# Binding a halobacterial output domain

How can a small protein hold a surface that mixes backbone hydrogen-bonding groups, greasy side chains and charges? The target, a halobacterial output domain-containing protein from Natrinema salaciae, presents all three, and a 77-residue minibinder must accommodate them together. All structures and binding effects here are computed, not measured, and may be mistaken.

Target sequence: MAPIEGAQSRSATVVWERDITMPSRQAVYEPETDGTPVTAIVRVLKDATPTDSATLPPLFDSIDPEAVNALYSDDDRTEYPRLTFTHDRFLVTIDRTRRITVREIR

Starting binder: EWRLISFLELELSPKLPKEKREAVKRLIKNLVKSVGSIEEEDLGKAAVIEEGNRRVEVYPKNKDYSKYTVRIYEKEQ

The predicted pose of the binder on its target:
Amino acid sequence: MAPIEGAQSRSATVVWERDITMPSRQAVYEPETDGTPVTAIVRVLKDATPTDSATLPPLFDSIDPEAVNALYSDDDRTEYPRLTFTHDRFLVTIDRTRRITVREIR
Amino acid sequence: EWRLISFLELELSPKLPKEKREAVKRLIKNLVKSVGSIEEEDLGKAAVIEEGNRRVEVYPKNKDYSKYTVRIYEKEQ
């Protein structure tokens, strides 16, 4: 039995939000520069990673990169999904405008 | 006890194209495959799978796929 209702409020993301003062990095997916949405996610994760820290595990350990690209590559200007997922010590969000936010969780 | 080790949340628009629905299924199946396999048509209480020291919860189960949350837990030792 999962402690979904008893342990926390109805908001699933509250479990991972520790302190609003925690540092975050943010950028918008830029097709001409990044090529693909996954490349933009990697760029923001790299920016969020301290200079001499260990290399992050591959993104495909946490999420299917082809599926992410399928959800966000269409440039027809329709509203995009909002996706939040964990990768290593980070919480990654891609919002409905393809803005990527990376926040360290502890 | 169980410790949350992985999380995914996805919010969709009501008019999601069919091709993006397949991407949603791939995201969920890929995240869950570390514990076992799960099929959406088998999901009575099958949104909860335990195998070994891992537990996967898919919540809320939503027939129109407007919101989708996956939590993966590992048993503490």

Initially, the binder's first strand pairs with the target's strand from Arg82 to Thr86, and its helix lies against the target's Ile63 to Leu71. Each mutant is made from, and compared with, the best design so far.

## The first strand and its surroundings

Q: What does glutamate in place of Leu4, on the binder's first strand, do?

A: It is predicted to weaken binding greatly. Leucine rests against the target's Trp16, whereas the mutant has no reliable docked structure. Trading a greasy contact for a charge may be costly in this particular design.

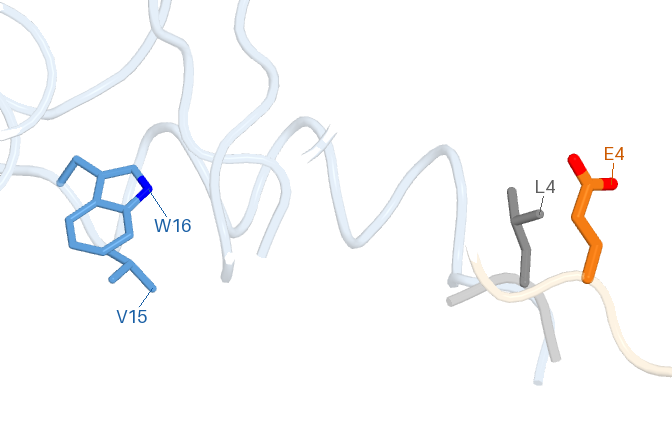
Glutamate in place of Leu4 near the target's Val15 and Trp16, with the old side chain gray, the new one orange and target residues blue. Each close-up shows one of several predicted models, with close polar atoms joined by dashes; a bond that most other predictions lack is treated as absent in the text.

Q: What about methionine in place of Val24, in the helix, with phenylalanine in place of Tyr59, on the third strand?

A: The pair is computed to be unfavorable. Valine grazes the target's Leu71 and tyrosine meets its Ile4, but neither replacement keeps a lasting contact. The binder's Arg26 also loses its salt bridge to the target's Glu66. Either edit could be responsible.

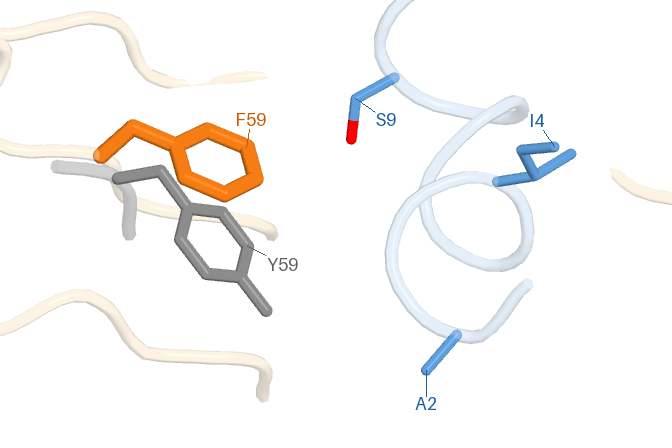
Phenylalanine in place of Tyr59, with the target's Ala2, Ile4 and Ser9.

Q: How does the binder fare with tyrosine in place of Leu8, proline in place of Glu9 and, on the third strand, asparagine in place of Glu57?

A: These edits are predicted to diminish binding sharply, and the placement becomes uncertain. The binder's Leu8 nestles among the target's Ile63, Leu83 and Phe85, where tyrosine may be too bulky. Glu9 pairs its backbone with the target's Thr84, and proline lacks the amide hydrogen used in such pairing. Glu57 has no stable target contact.

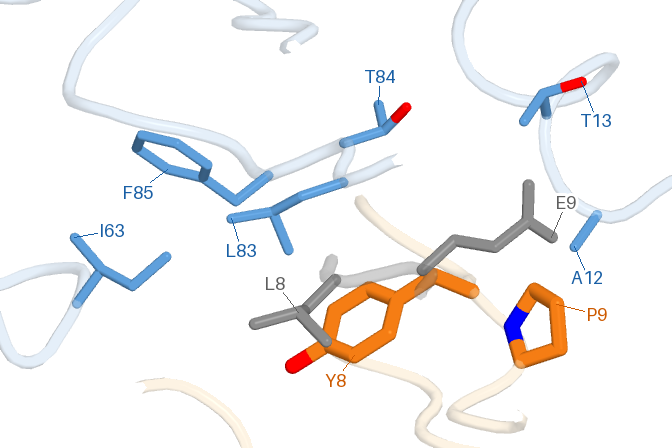
Tyrosine in place of Leu8 and proline in place of Glu9, overlaid on the earlier pose beside the target's Ile63, Leu83, Thr84 and Phe85.

Q: What follows from leucine in place of Phe7, aspartate in place of Glu9 and arginine in place of Tyr59?

A: Binding is predicted to weaken greatly. Backbone bonds to the target's Thr84 and Thr86 survive, but the binder shifts. Its position 7 keeps the target's Trp16 but loses Thr13, position 59 loses Ile4, Leu8 leaves Phe85, and Arg26 leaves Glu66. Strand pairing alone appears insufficient.

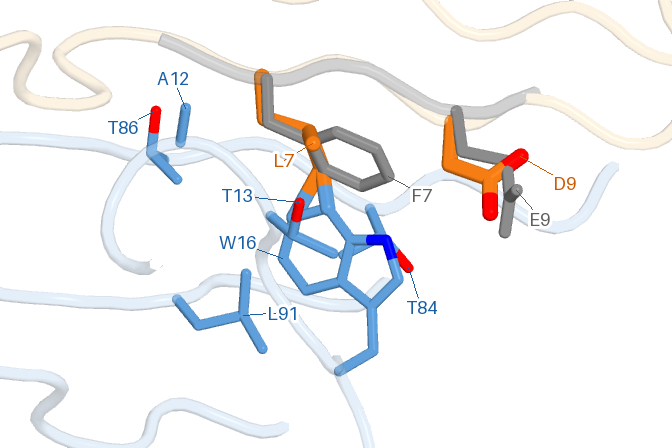
Leucine in place of Phe7 and aspartate in place of Glu9, with the target's Thr13, Trp16, Thr84 and Thr86.

Q: Does isoleucine in place of Val48, on the second strand, matter?

A: The edit is computed to be neutral. Neither side chain steadily touches the target. The binder's Asn30 trades packing for a hydrogen bond with the target's Asp64, while the salt bridge to the target's Glu66 disappears, suggesting that this bridge is dispensable.

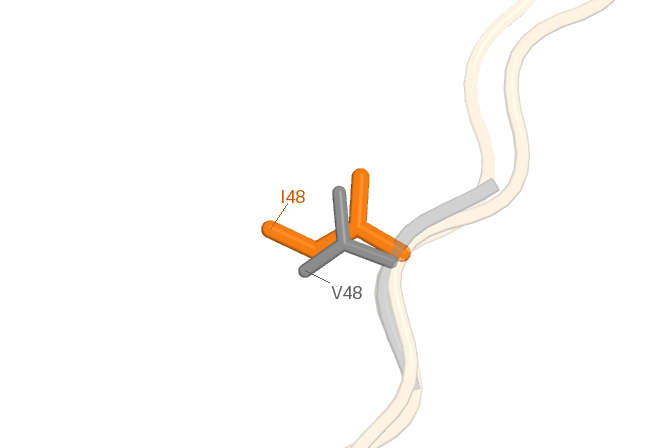
Isoleucine in place of Val48, with no target residue close enough to draw.

## The helix face

Q: What happens with alanine in place of Arg26, in the helix, and histidine in place of Arg71, on the fourth strand?

A: The combination is computed to be strongly unfavorable, with no dependable pose. The binder's Arg26 forms salt bridges with the target's Asp64 and Glu66, which alanine cannot do. That is a plausible cause, although the binder's Arg71, which leans on the target's Ala12, changes too.

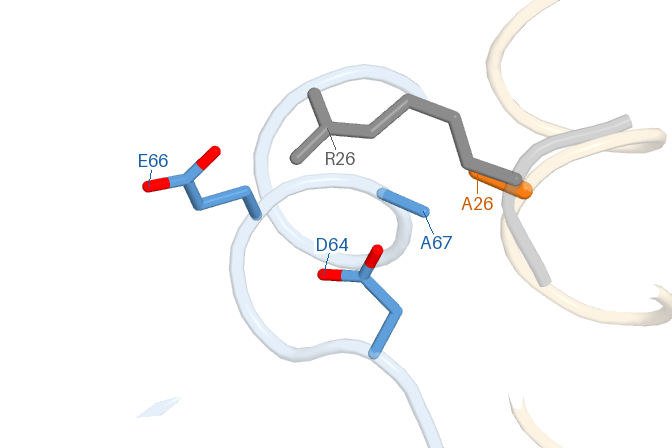
Alanine in place of Arg26, with the target's Asp64, Glu66 and Ala67.

Q: And leucine in place of Ala23, in the helix, with threonine in place of Arg55, on the third strand?

A: Predicted binding holds steady. Leucine keeps alanine's contacts with the target's Ala67 and Leu71 and adds Ala70, while position 55 stays out of contact. The binder's Phe7 gains the target's Thr84, but its Lys20 stops packing against Leu71. There seems to be room for leucine, without a net reward.

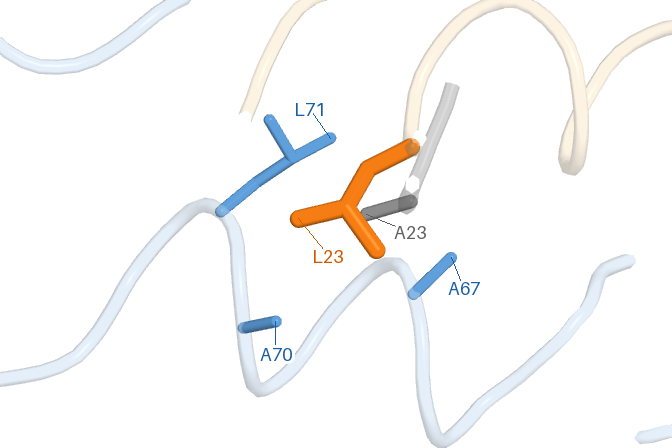
Leucine in place of Ala23, with the target's Ala67, Ala70 and Leu71.

Q: What is the effect of lysine in place of Phe7 with valine in place of Leu31, in the helix?

A: Little change in binding is predicted. Lysine gives up the ring's contacts with the target's Thr13 and Trp16 but retains the backbone bonds to Thr86, so the backbone may matter more here. Valine, like leucine, only brushes the target's Ser62.

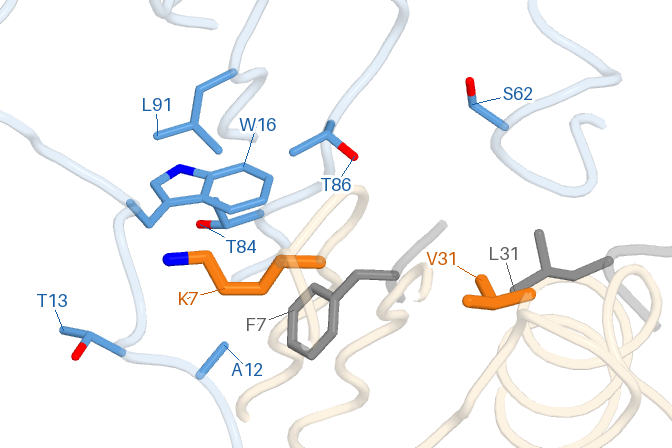
Lysine in place of Phe7 and valine in place of Leu31, with the target's Thr13, Trp16, Ser62 and Thr86.

Q: What does tyrosine in place of Leu31 do alone?

A: It is predicted to strengthen binding, and this mutant becomes the best design so far. The larger ring settles against the target's Ser62, which may explain the gain. The binder's Lys15 and Pro17 also reach the target's Arg77, and its Arg26 packs against Glu66, though its Ala23 leaves Ala67.

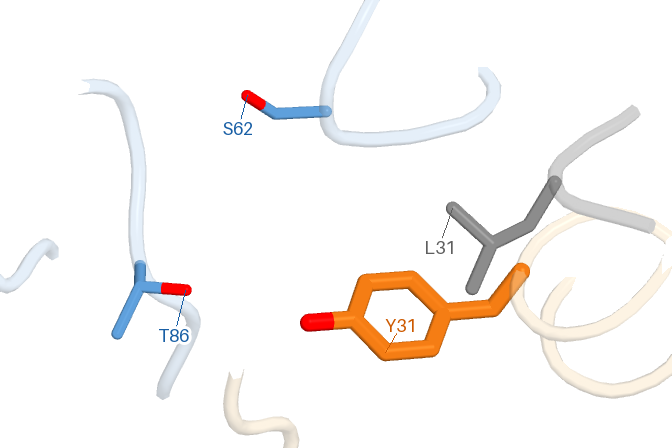
Tyrosine in place of Leu31, with the target's Ser62 and Thr86.

## The strand's far end, the loops and the supporting sheet

Q: With Tyr31 in hand, what about phenylalanine in place of Leu10 and methionine in place of Glu11, on the first strand?

A: A steep loss of binding is predicted, with no trustworthy pose. The binder's Leu10 sits against the target's Leu83, where a rigid ring might crowd the strands. Its Glu11 pairs with the backbone of the target's Arg82 and forms a salt bridge with Arg96, a bridge that uncharged methionine cannot supply.

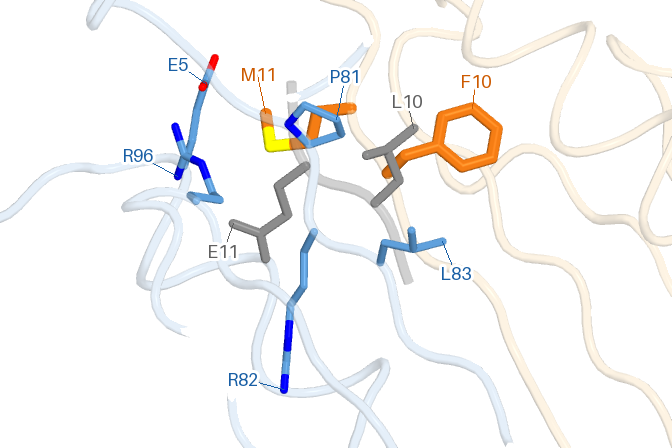
Phenylalanine in place of Leu10 and methionine in place of Glu11, with the target's Arg82, Leu83 and Arg96.

Q: How about asparagine in place of Ala46, in a loop, and valine in place of Pro60, on the third strand?

A: Together they are predicted to boost binding, and both are carried forward. Neither position holds a target contact before or after, and the binder's Phe7 newly meets the target's Thr84. The contacts explain little, although valine generally suits a strand better than proline.

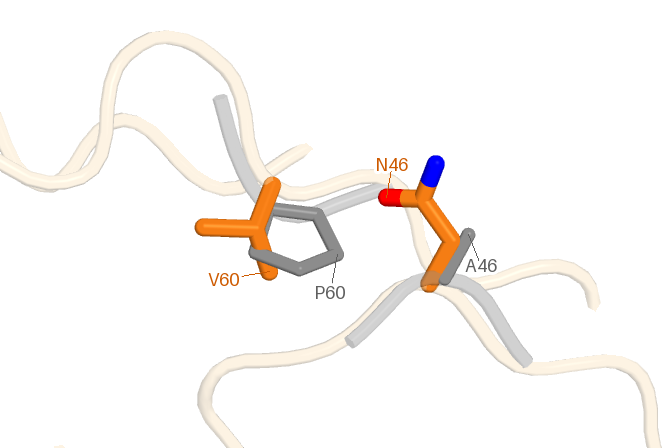
Asparagine in place of Ala46 and valine in place of Pro60, with the old binder overlaid on the new pose and no target residue near enough to draw.

Q: What comes of methionine in place of Leu10, glutamate in place of Pro17, in a loop, and valine in place of Lys20, in the helix?

A: This mutant is computed to be highly unfavorable. Methionine keeps the target's Leu83 and adds Pro81, but glutamate scarcely reaches Arg77, which proline packs against. Valine touches the target's Pro81 and cannot reproduce lysine's hydrogen bond to the Ala70 backbone. The binder shifts, losing Leu4's contact with the target's Trp16, among others. No single edit can be blamed.

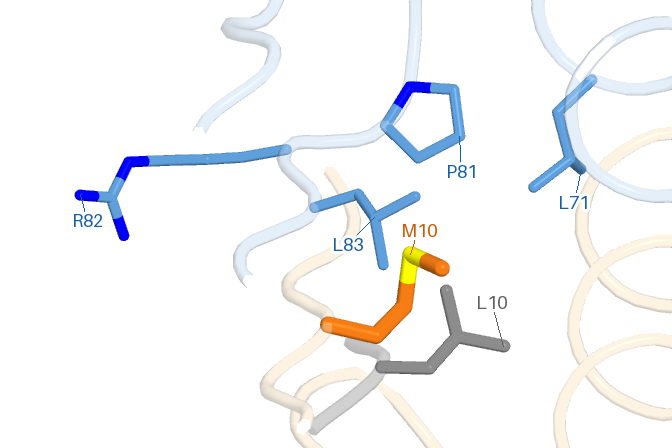
Methionine in place of Leu10, with the target's Leu71, Pro81, Arg82 and Leu83.

Q: What does isoleucine in place of Val48 do in the current design?

A: Predicted binding is essentially unchanged, and the position again makes no lasting target contact. The binder's Lys20 gains packing against the target's Leu71, while its Ser13 leaves Tyr80.

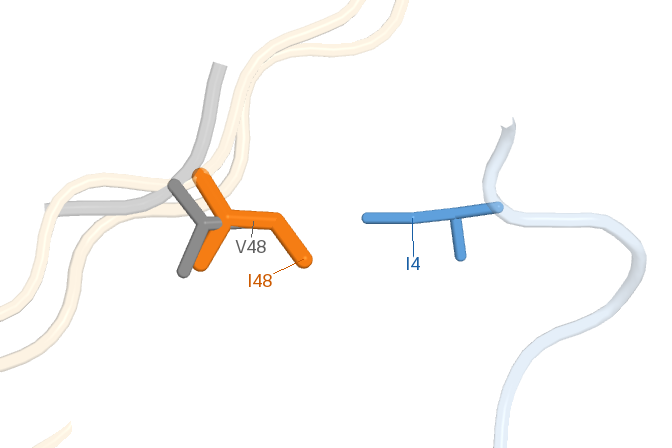
Isoleucine in place of Val48, with the target's Ile4.

Q: What about glutamate in place of Ser13, in a loop, with proline in place of Tyr31?

A: The pair is computed to be about neutral. Glutamate keeps serine's contacts with the target's Glu79 and Tyr80, adds Pro81 and forms a salt bridge with Arg77. Proline hardly touches the target's Ser62, and the binder's Asn30 loses its hydrogen bond to Asp64. Gains and losses may cancel.

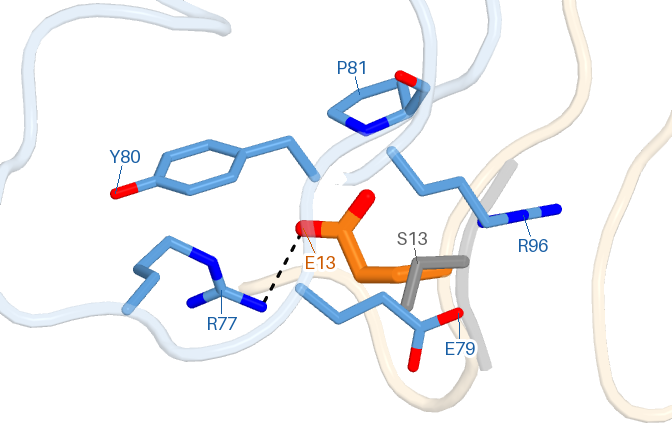
Glutamate in place of Ser13, with the target's Arg77, Glu79, Tyr80 and Pro81.

Q: How do glutamate in place of Leu4, isoleucine in place of Val48 and, on the fourth strand, isoleucine in place of Val70 act together?

A: They are predicted to strengthen binding, and all three are kept. Position 4 lets go of the target's Trp16, and neither isoleucine makes steady contact. The binder repositions: its Phe7 also leaves Trp16, while Leu10 gains the target's Pro81, Pro17 gains Thr78, and Lys20 bonds to the Leu71 backbone. Glutamate at position 4 hurt the starting design's prediction, so its effect apparently depends on context. The credit belongs to the combination.

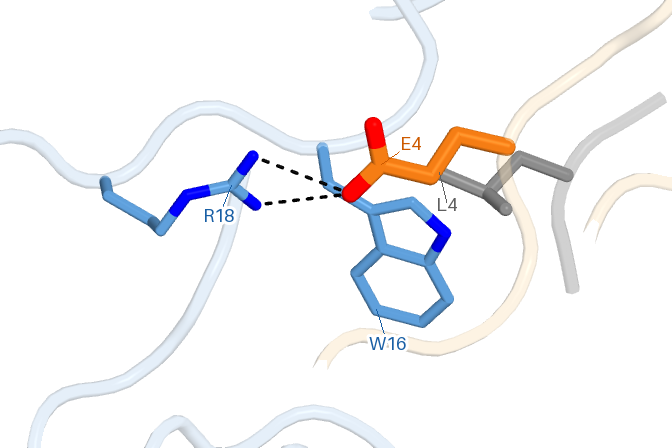
Glutamate in place of Leu4, with the target's Trp16 and Arg18.

## The acidic edge of the target's helix

Q: What happens with glutamate in place of Arg26 and aspartate in place of Asn30, both in the helix?

A: The edits are predicted to diminish binding. Arginine's salt bridge and asparagine's hydrogen bond to the target's Asp64 both vanish. Glutamate makes no stable contact, and aspartate puts a negative charge against Asp64. Repulsion probably contributes as the binder shifts, its Leu10 leaving the target's Pro81 and its Pro17 leaving Thr78.

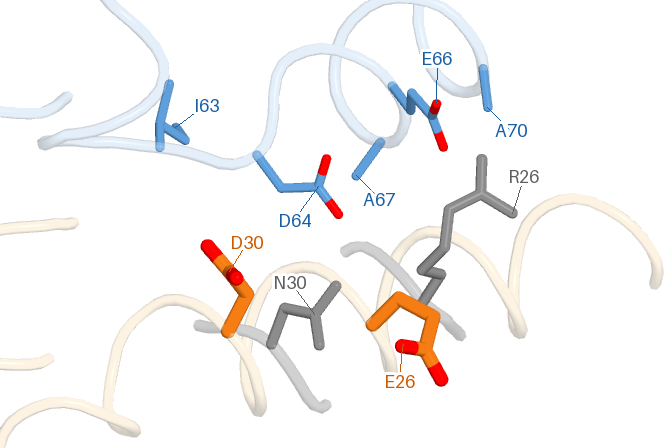
Glutamate in place of Arg26 and aspartate in place of Asn30, with the target's Ile63, Asp64, Glu66 and Ala67.

## What the target wants

The best design overall carries Glu4, Tyr31, Asn46, Ile48, Val60 and Ile70. It is predicted to bind far better than the start, with a confidently modelled interface. None of these six residues is among its steady target contacts, so they may act indirectly.

Final binder: EWREISFLELELSPKLPKEKREAVKRLIKNYVKSVGSIEEEDLGKNAIIEEGNRRVEVYVKNKDYSKYTIRIYEKEQ

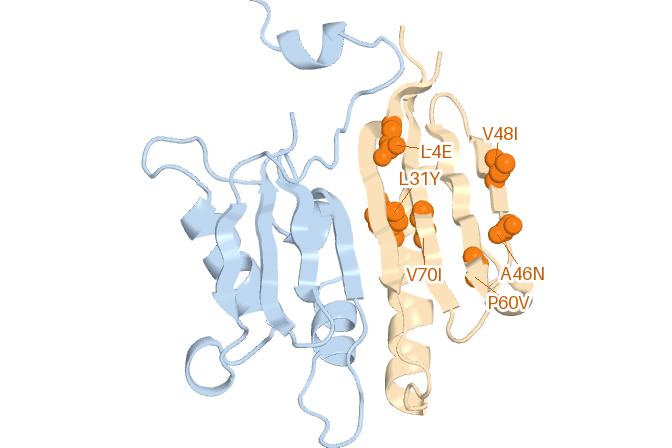
The final complex, with the target pale blue, the binder pale orange and side chains that differ from the start as orange spheres.

The predictions favor a binder strand whose positions 7, 9 and 11 pair with the backbone of the target's Thr86, Thr84 and Arg82. They favor leucines at binder positions 8 and 10, against the target's Ile63, Leu83 and Pro81, and glutamate at 11, facing its Arg82 and Arg96. Position 7 appears more tolerant of side-chain change.

On the binder's helix, they favor Lys20 bonding to the target's backbone near Leu71, alanine or leucine at 23, and Leu27 against the target's Ile63 and Ala67. The target's Asp64 is suited by a positive charge at binder position 26 and a neutral hydrogen-bond donor at 30. Tyrosine at 31 is the one edit predicted to help on its own.

The predictions argue against proline in the pairing strand, aromatic rings at 8 or 10, stripping the charge from 11 or 26, and acids facing the target's Asp64. Each warning comes from combined edits, so each remains an inference.